Side-chain changes in a minibinder against an sn-glycerol-3-phosphate transporter

The starting design is a helical minibinder of 75 residues that lays its second helix across several strands and neighbouring loops of the target, an sn-glycerol-3-phosphate transporter from an unclassified Hydrogenophaga. Every structure here, and every gain, loss or tie in binding, is computed rather than measured.

The target sequence, possibly a single domain: MASHRRAWARSITAAALLSGLSAAAMADDSLCPGLAQALQAPPGSGDREVFFSNYTRHWSPSEAHHRVHAVSLRQGLVDRNFCGMSLFTNSFGQPSLYVFVGKTFPDIVPSIPKLFASVSAGLLYGYTYPYENKVPLNFHGFSPAVVPTLGYQLTPDIALETQWLGFAAVMVGASWRY

The starting binder: SLLARLLRRYFRVYRRYRRLEAAKEAGDDVDDEIQDAPNTNMHIMFEIAALGIYGEDAAAAIRRAAERPQRRRRQ

Structure prediction before any mutation:
């Protein structure tokens, strides 16, 4: 019982550290160009997105397999760049945070104009004891992450997205632009 | 193209990883090799992401950082 409280305390501390480092990185105009100005805009400016998923398929089944839930907030920036964060439960039931930069690539197949791709990269916290070896380059729960995405723009505001978690899993969800 | 080369390298390392998993289940001692493959692939993925998000100069910077840990003198 005491180990669970210490694990939660370490997770809260690490999330606070990641949030602080992310705020400093997001203030850097070369990584997140125009983010401070974009965040001052009122809601409904059309460049903000929320993403939700409760479905992830793993290619190699695991005995400790848990349902993954995710919610992400993304701020569109210039030149189809974006910055954002995601709160999720990983496949082992651990609370996790991913803070990222990225870019969206429309028109990847010219005959299918609603199809788009994106890639995000950033820092993940959440794979802590005993699951540190489930993600690469894990240092005390912190690891780098890259998430390629293939999406389909169902409406001007709603897209279906598949987010590719290496070759371990595919997360399926939807985004809403506001 | 650079992207195509990076993707081919990524999948080559991934296939090697799958073979190492099979060898470990067969009883071979490959623990060091198995651990290194996912780390190598994450570095490749960061090069790909840097290329796509910020362009070739950023990808080259990531590649140079990966190639430097073993260098002590000019090759």
């Amino acid at each position: 019982m005491a180990s669970h409280r210490r694990a939660w305390a370490r997770s809260i501390t690490a999330a606070a550290l990641l949030s602080g480092l992310s705020a400093a990185a997001m203030a850097d105009d070369s990584l997140c160009p125009g983010l401070a100005q974009a965040l001052q805009a009122p809601p409904g400016s059309g460049d903000r997105e929320v993403f939700f998923s409760n479905y992830t398929r793993h290619w190699s089944p695991s005995e400790a397999h848990h349902r993954v839930h995710a919610v992400s907030l993304r701020q569109g920036l210039v030149d189809r760049n974006f910055c954002g964060m995601s709160l999720f439960t990983n496949s082992f039931g651990q609370p996790s945070l991913y803070v990222f930069v990225g870019k969206t690539f429309p028109d990847i197949v010219p005959s299918i104009p609603k199809l788009f791709a994106s890639v995000s990269a950033g820092l993940l916290y959440g794979y802590t004891y005993p699951y540190e070896n489930k993600v690469p380059l894990n240092f005390h729960g912190f690891s780098p992450a890259v998430v390629p995405t293939l999406g389909y723009q169902l409406t001007p505001d709603i897209a279906l997205e598949t987010q590719w978690l290496g070759f371990a899993a595919v997360m399926v969800g939807a985004s809403w632009r506001y | 193209s650079l992207l195509a080369r990076l993707l081919r390298r990524y999948f080559r390392v991934y296939r090697r990883y799958r073979r190492l998993e099979a060898a470990k289940e067969a009883g071979d001692d490959v623990d060091d090799e198995i651990q290194d493959a996912p780390n190598t692939n994450m570095h490749i993925m960061f090069e790909i992401a840097a290329l796509g998000i910020y362009g070739e100069d950023a990808a080259a910077a990531i590649r140079r950082a990966a190639e430097r840990p073993q260098r002590r003198r000019r090759q």

Near one end of helix 2, binder N39 hydrogen-bonds to the backbone of target L137. Along the middle, binder M42, M45, F46 and A49 cover the target strand running from P144 to V146. At the far end, binder I53 rests on the strands and Y54 reaches a loop at target L31. Helix 1 adds Y10 and Y14, both against target F167. Each variant is built on the best design so far, the template, and compared with it.

The first variant is M42I/G52Y/I53H. Binder M42 lies against target P136, L137, P144 and A145, G52 grazes target K103 and F105, and I53 covers target V101, G102, K103 and V119. Predicted affinity stands far below that of the template. No reliable pose emerges, and the loss cannot be traced to one mutation.

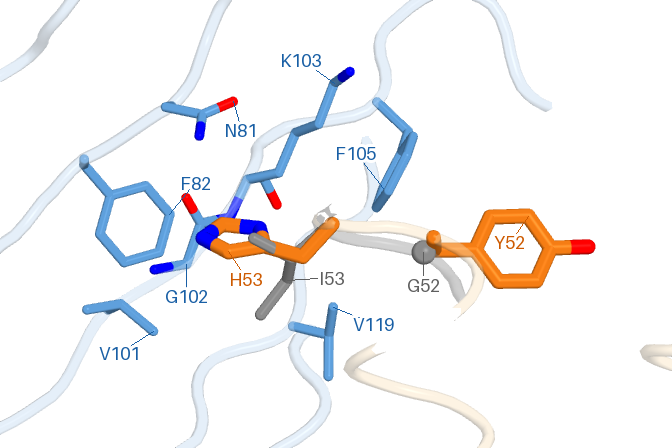
I53H and G52Y on the template's pose near target V101, K103 and F105, with old side chains gray, new ones orange and target residues blue. Here and below, any dashes link polar atoms that lie close in one sampled model; the discussion ignores those that don't recur across predictions.

Y14E/A49L changes a tyrosine that touches target F167 and an alanine facing target V146. It leaves the modelled hold on the target much looser, with no dependable placement. A charge beside a phenyl ring or crowding at the alanine's site could be responsible.

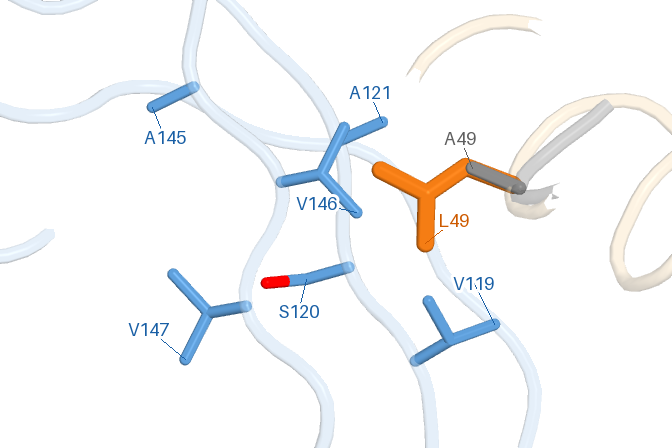
A49L overlaid on the template's pose, near target V119, A121 and V146.

H43F/G52L replaces a histidine with no lasting contact and the glycine that skims target K103 and F105. This variant shows better predicted binding and becomes the template. Binder F43 now meets target L137, and L52 lies against target F105 and V119. Both plausibly bury nonpolar surface that was left open, though their shares cannot be separated.

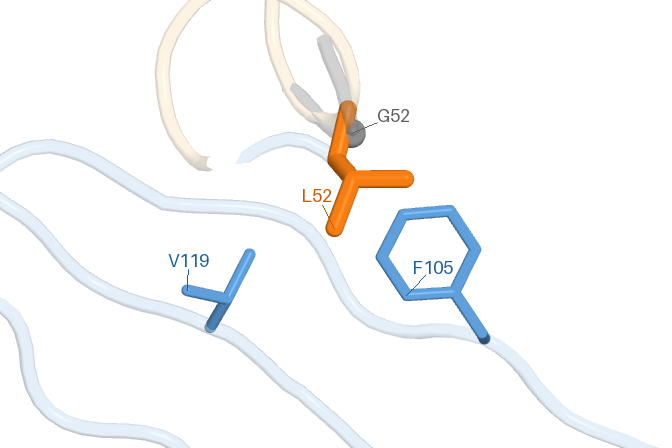
G52L with target F105 and V119.

Y14V/M42W/I53Q alters the binder's contacts with target F167, the patch around target P136 and P144, and the strands at target V101 and V119, respectively. It is predicted to yield a far looser binder. There is no trustworthy pose to inspect, but tryptophan may be too bulky and glutamine too polar for their sites.

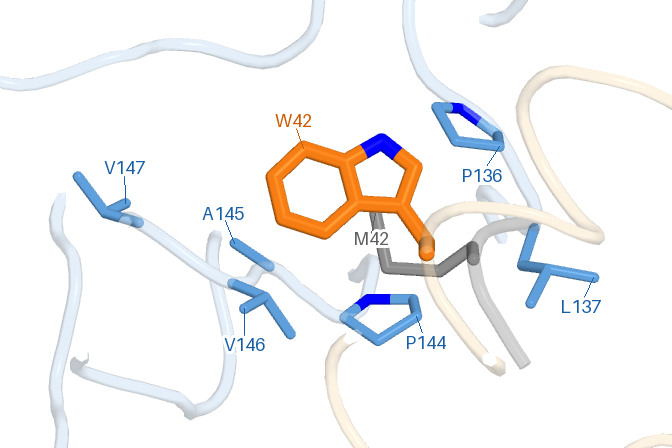
M42W overlaid on the template's pose, near target P136, L137, P144 and A145.

In N39V/I53W, the residues replaced are the asparagine bonded to the backbone of target L137 and the isoleucine over target V101 and V119. Computed affinity falls far below the template's, and the binder finds no convincing position. Valine's side chain cannot make that hydrogen bond, and an indole may not fit where isoleucine does.

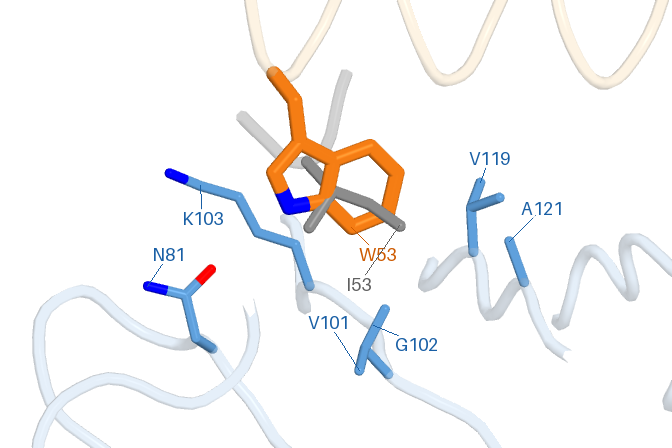
I53W with target V101, G102, K103 and V119.

F46Q/L52T/Y54F changes three residues of helix 2. F46 spans target A121, G122 and P144 to V146, L52 touches target F105 and V119, and Y54 lies on target L31 and V101 while hydrogen-bonding to the L31 backbone. The predicted hold is much looser. No pose is well defined, but putting polar groups at two hydrophobic contacts is a likely cost.

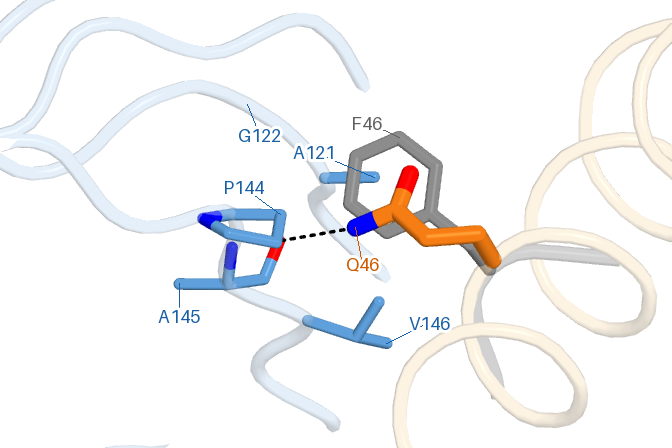
F46Q with target A121, G122, P144, A145 and V146.

F43V/I53A shortens the side chains facing target L137 and the strands around target V101. The variant shows far poorer computed binding. Binder V43 only brushes target L137, and A53 hardly reaches target K103 and F105. Around target F167, binder Y17 and P38 move in as Y10 moves off, and binder A49 leaves target V146. The smaller residues probably cannot fill the space between the two proteins.

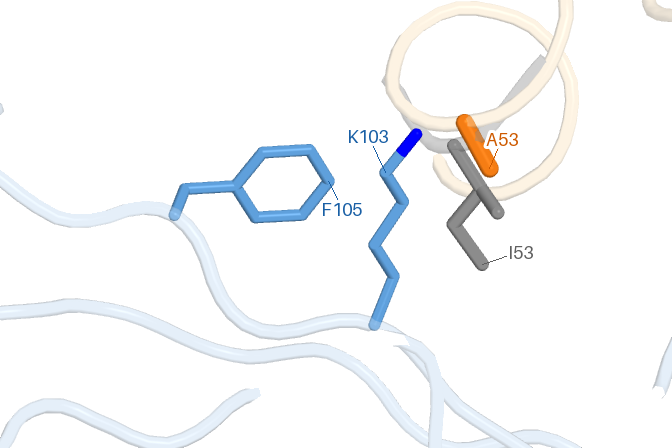
I53A near target K103 and F105, with the template overlaid on the variant's pose.

Y10P/I53Q/Y54V changes a helix 1 contact with target F167, along with the pair covering target V101 and L31. The modelled result is a much looser binder without a reliable pose. Proline may disrupt the helix, and the other two mutations probably disturb packing at the end of helix 2.

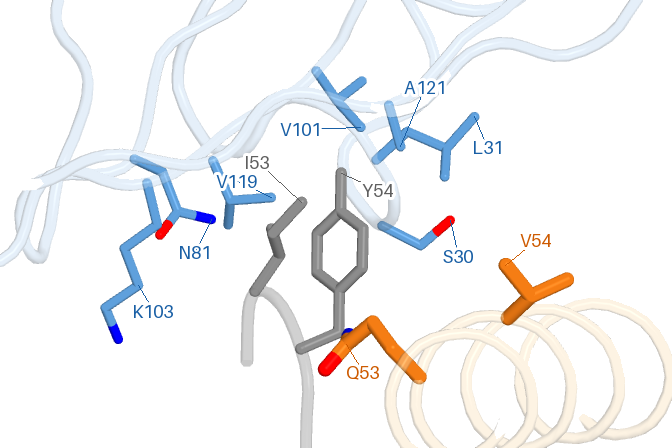
Y54V and I53Q overlaid on the template's pose, near target L31, V101, K103 and V119.

F43W/Y54M swaps the ring on target L137 and the tyrosine bonded to target L31. Expected affinity stands far below that of the template. Binder W43 still touches target L137, and M54 still touches target L31, but the hydrogen bond and the contact with target V101 are gone. The pose shifts, bringing binder M45 onto target P148, which suggests that the tyrosine may help position the helix.

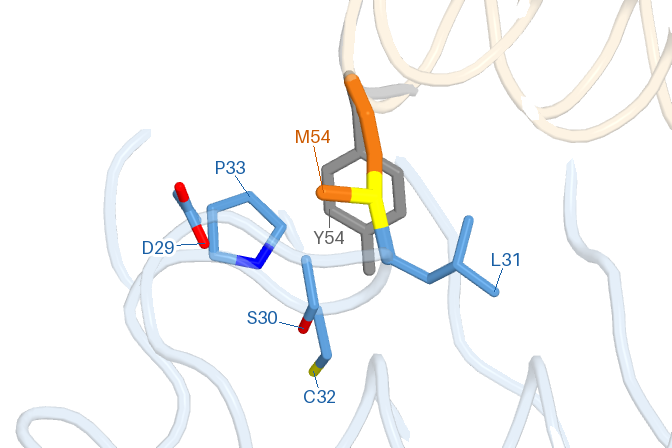
Y54M near target S30, L31 and C32, with the template overlaid on the variant's pose.

F43M/Y54F changes the same two contacts, at target L137 and L31. It leaves the predicted hold looser. Both new residues keep their packing partners, but F54 lacks the hydroxyl for the backbone hydrogen bond, and binder F46 slips off target G122 and A145. The missing bond is a plausible cause, although M43 may contribute.

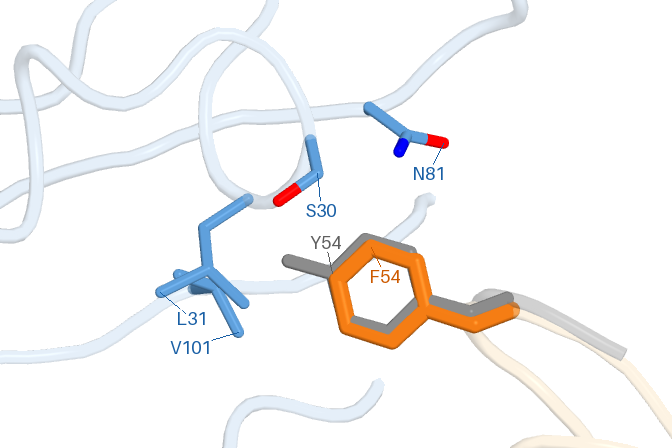
Y54F with target S30, L31, N81 and V101.

In R18M/P38M/N39K, the arginine has no stable target contact, the proline just reaches target P136, and the asparagine bonds to target L137. The variant shows essentially unchanged predicted binding and is not kept. Binder M18 stays off the target, M38 lies on target V135 and P136, and K39 touches target L137 without the hydrogen bond. A gain and a loss may be cancelling.

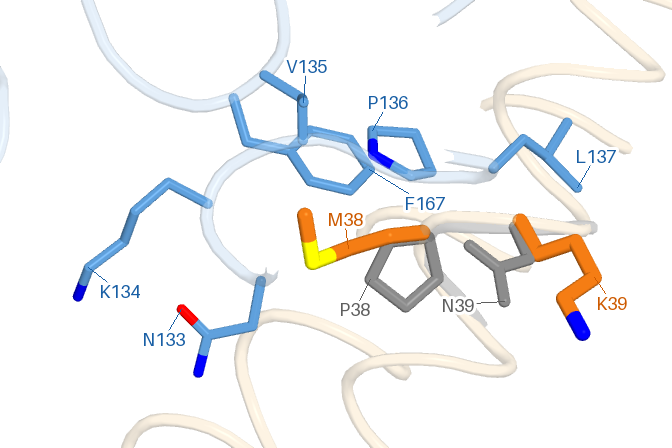
N39K and P38M with target V135, P136 and L137.

L52H/I53H replaces the leucine on target F105 and V119 and the isoleucine on target V101 to K103 and V119. It is predicted to yield a much looser binder, with no credible pose. The polar imidazole rings are probably a poor match for this largely nonpolar surface.

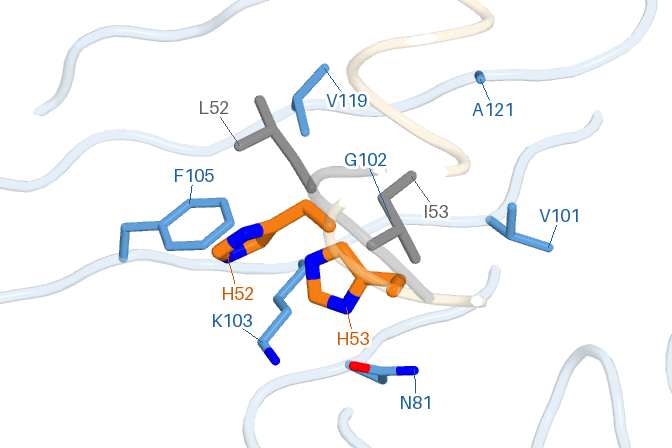
I53H and L52H overlaid on the template's pose, near target V101, K103, F105 and V119.

P38M/M45Q replaces the proline near target P136 and the methionine on target V146. Predicted affinity stands above that of the template, and both mutations are carried forward. Binder M38 again covers target V135 and P136, Q45 stays against target V146, and Q35 gains a hydrogen bond to the backbone of target V135. Better loop packing with binder N39 intact is a reasonable explanation, but M45Q could share the credit.

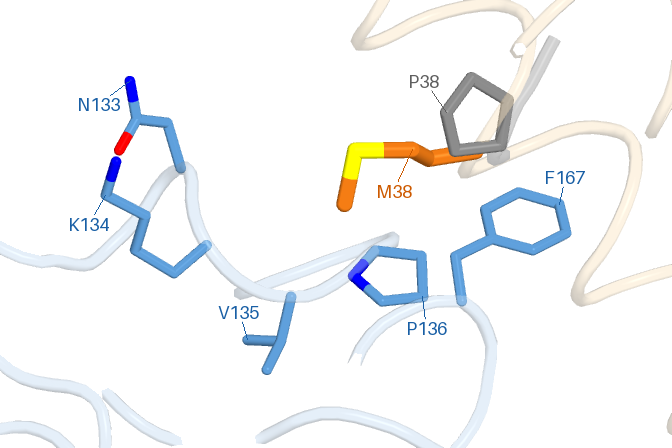
P38M with target K134, V135 and P136.

Y17V/F46L/P69F involves three helices. In the current template, Y17 touches target F167, F46 spans target A121, G122 and P144 to V146, and P69 in helix 3 has no lasting contact. The mutations leave the computed hold tighter, and this variant becomes the template. Binder V17 stays on target F167, L46 keeps only target P144 and V146, and F69 reaches target L137 and F139. The new hydrophobic contact from helix 3 is a plausible source of the gain, though no variant isolates it.

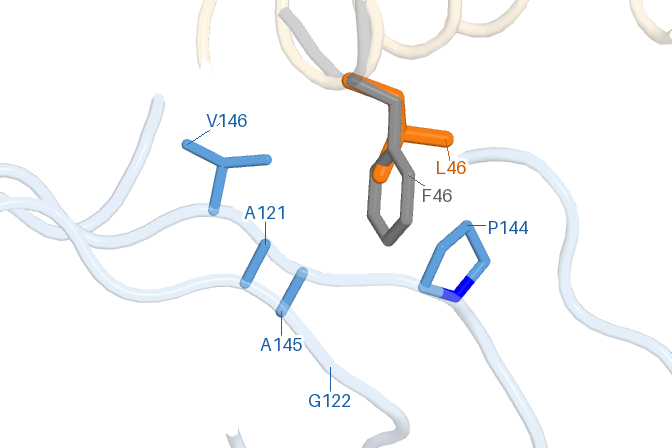
F46L with target A121, G122, P144, A145 and V146.

Y14M/V17M/M42F changes two residues on target F167 and the methionine lying across target P136, L137, P144 and A145. The variant shows far poorer predicted binding. Binder F42 keeps the same partners, but neither new methionine settles on the target. Binder N41 also loses the contact it has with target F167 in the template, and Q35 loses its bond to target V135. Uncovering F167 probably costs something, and the rigid ring at 42 may displace its neighbours.

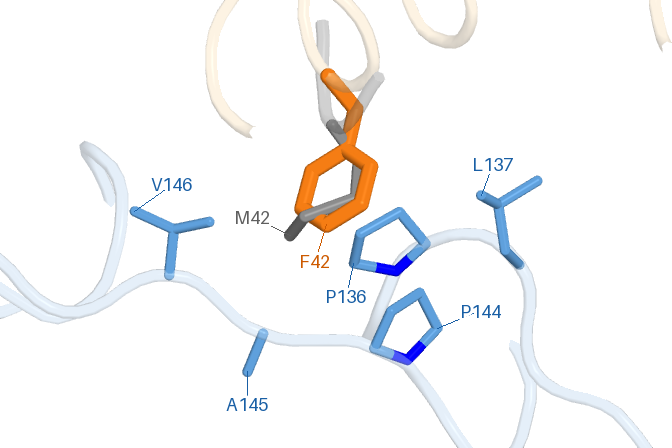
M42F with target P136, L137, P144 and A145.

N41D/A49I/L52K alters the contacts with target F167, with V146, and with F105 and V119, respectively. It yields a far looser binder in the model. Binder D41 and I49 keep their partners, but K52 makes no stable contact, L46 comes off target P144 and V146, and I53 loses target V101. Binder K24 also ends up near the like charge of target K134. The lysine at 52 is probably ill suited to its nonpolar patch, while the larger residue at 49 may prop the helix away from the strands.

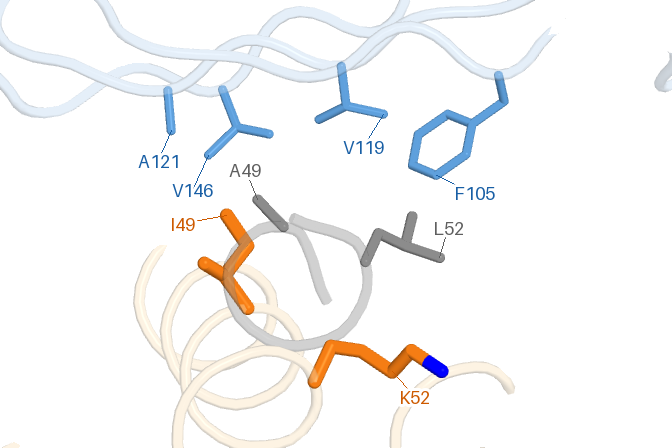
A49I and L52K with target F105, V119, A121 and V146.

L52M/I53H returns to the pair covering target F105, V119 and V101 to K103. Computed affinity stands below that of the template. Binder M52 keeps both of the leucine's partners, whereas H53 retains only target G102 and K103, and Y54 no longer packs against target L31 and V101. That points to the histidine as the likelier cause, through loss of the two valine contacts.

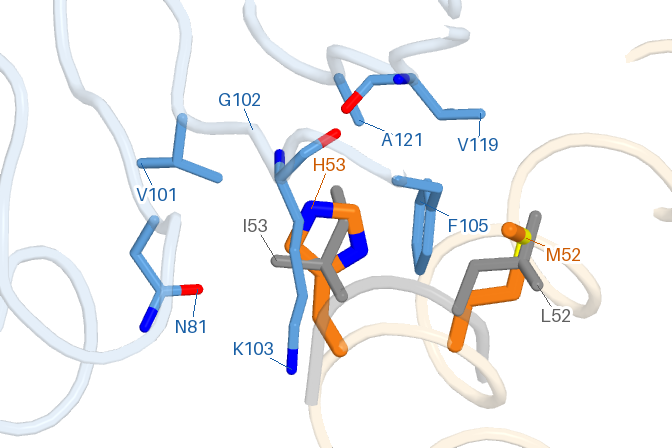
I53H and L52M with target V101, G102, K103, F105 and V119.

Y14F/N39E changes the tyrosine on target F167 and the asparagine bonded to target L137. It leaves the predicted hold about as it was and is not kept. Binder F14 still lies on target F167, E39 touches target L137 without the hydrogen bond, and Q35 moves its backbone bond from target V135 to N133. Neither the hydroxyl at 14 nor the bond from 39 appears essential here.

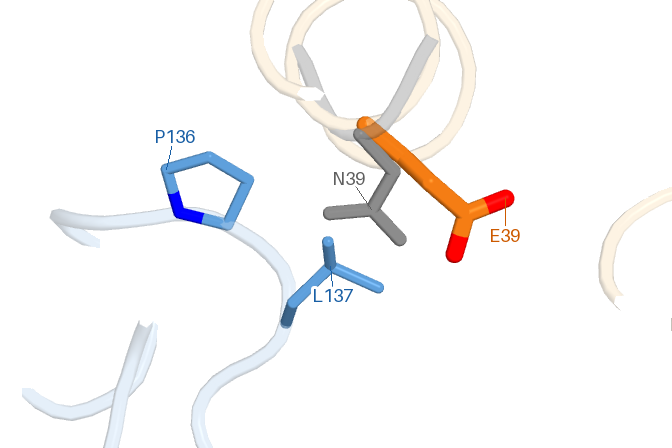
N39E with target P136 and L137.

The best design overall carries Y17V/P38M/H43F/M45Q/F46L/G52L/P69F. It is predicted to bind far better than the starting design, and its modelled interface is well defined.

Its sequence: SLLARLLRRYFRVYRRVRRLEAAKEAGDDVDDEIQDAMNTNMFIQLEIAALLIYGEDAAAAIRRAAERFQRRRRQ

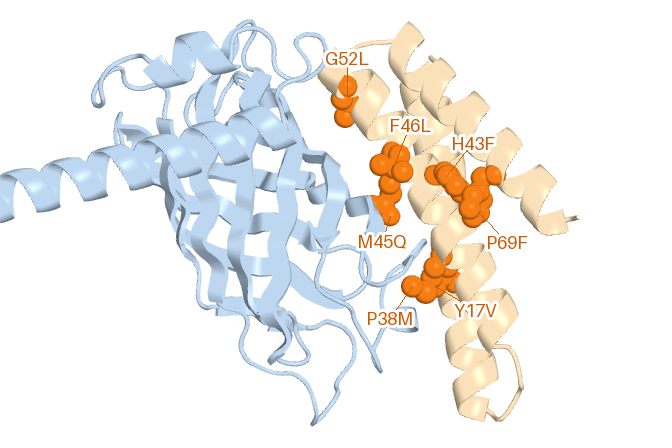
The final complex, with the target pale blue, the binder pale orange and the side chains that differ from the start as orange spheres.

The predictions favor a binder that lays a mostly hydrophobic helix face across the target's strands. At one end they favor leucine at binder position 52, isoleucine at 53 and tyrosine at 54, whose ring packs while its hydroxyl can bond to the backbone of target L31. Every variant that changes 53 or 54 loses predicted affinity, although each also carries other mutations. In the middle, the preferred set is methionine at 42, a hydrophobic residue such as leucine at 46 and a small alanine at 49, while 45 accepts glutamine.

Around the target loop from V135 to F139, the predictions favor sizeable nonpolar side chains: methionine at binder position 38 and phenylalanines at 43 and 69. Binder position 39 is more permissive, taking either charge in variants that tie with the template. Target F167 is best covered by an aromatic ring at binder position 14, supported by 17 and 41. The changes to avoid, as far as these combined mutations can tell, are polar or charged residues at 46, 52 and 53, a much smaller or larger residue at 53, added bulk at 42 or 49, and loss of the ring at 14 or the tyrosine at 54.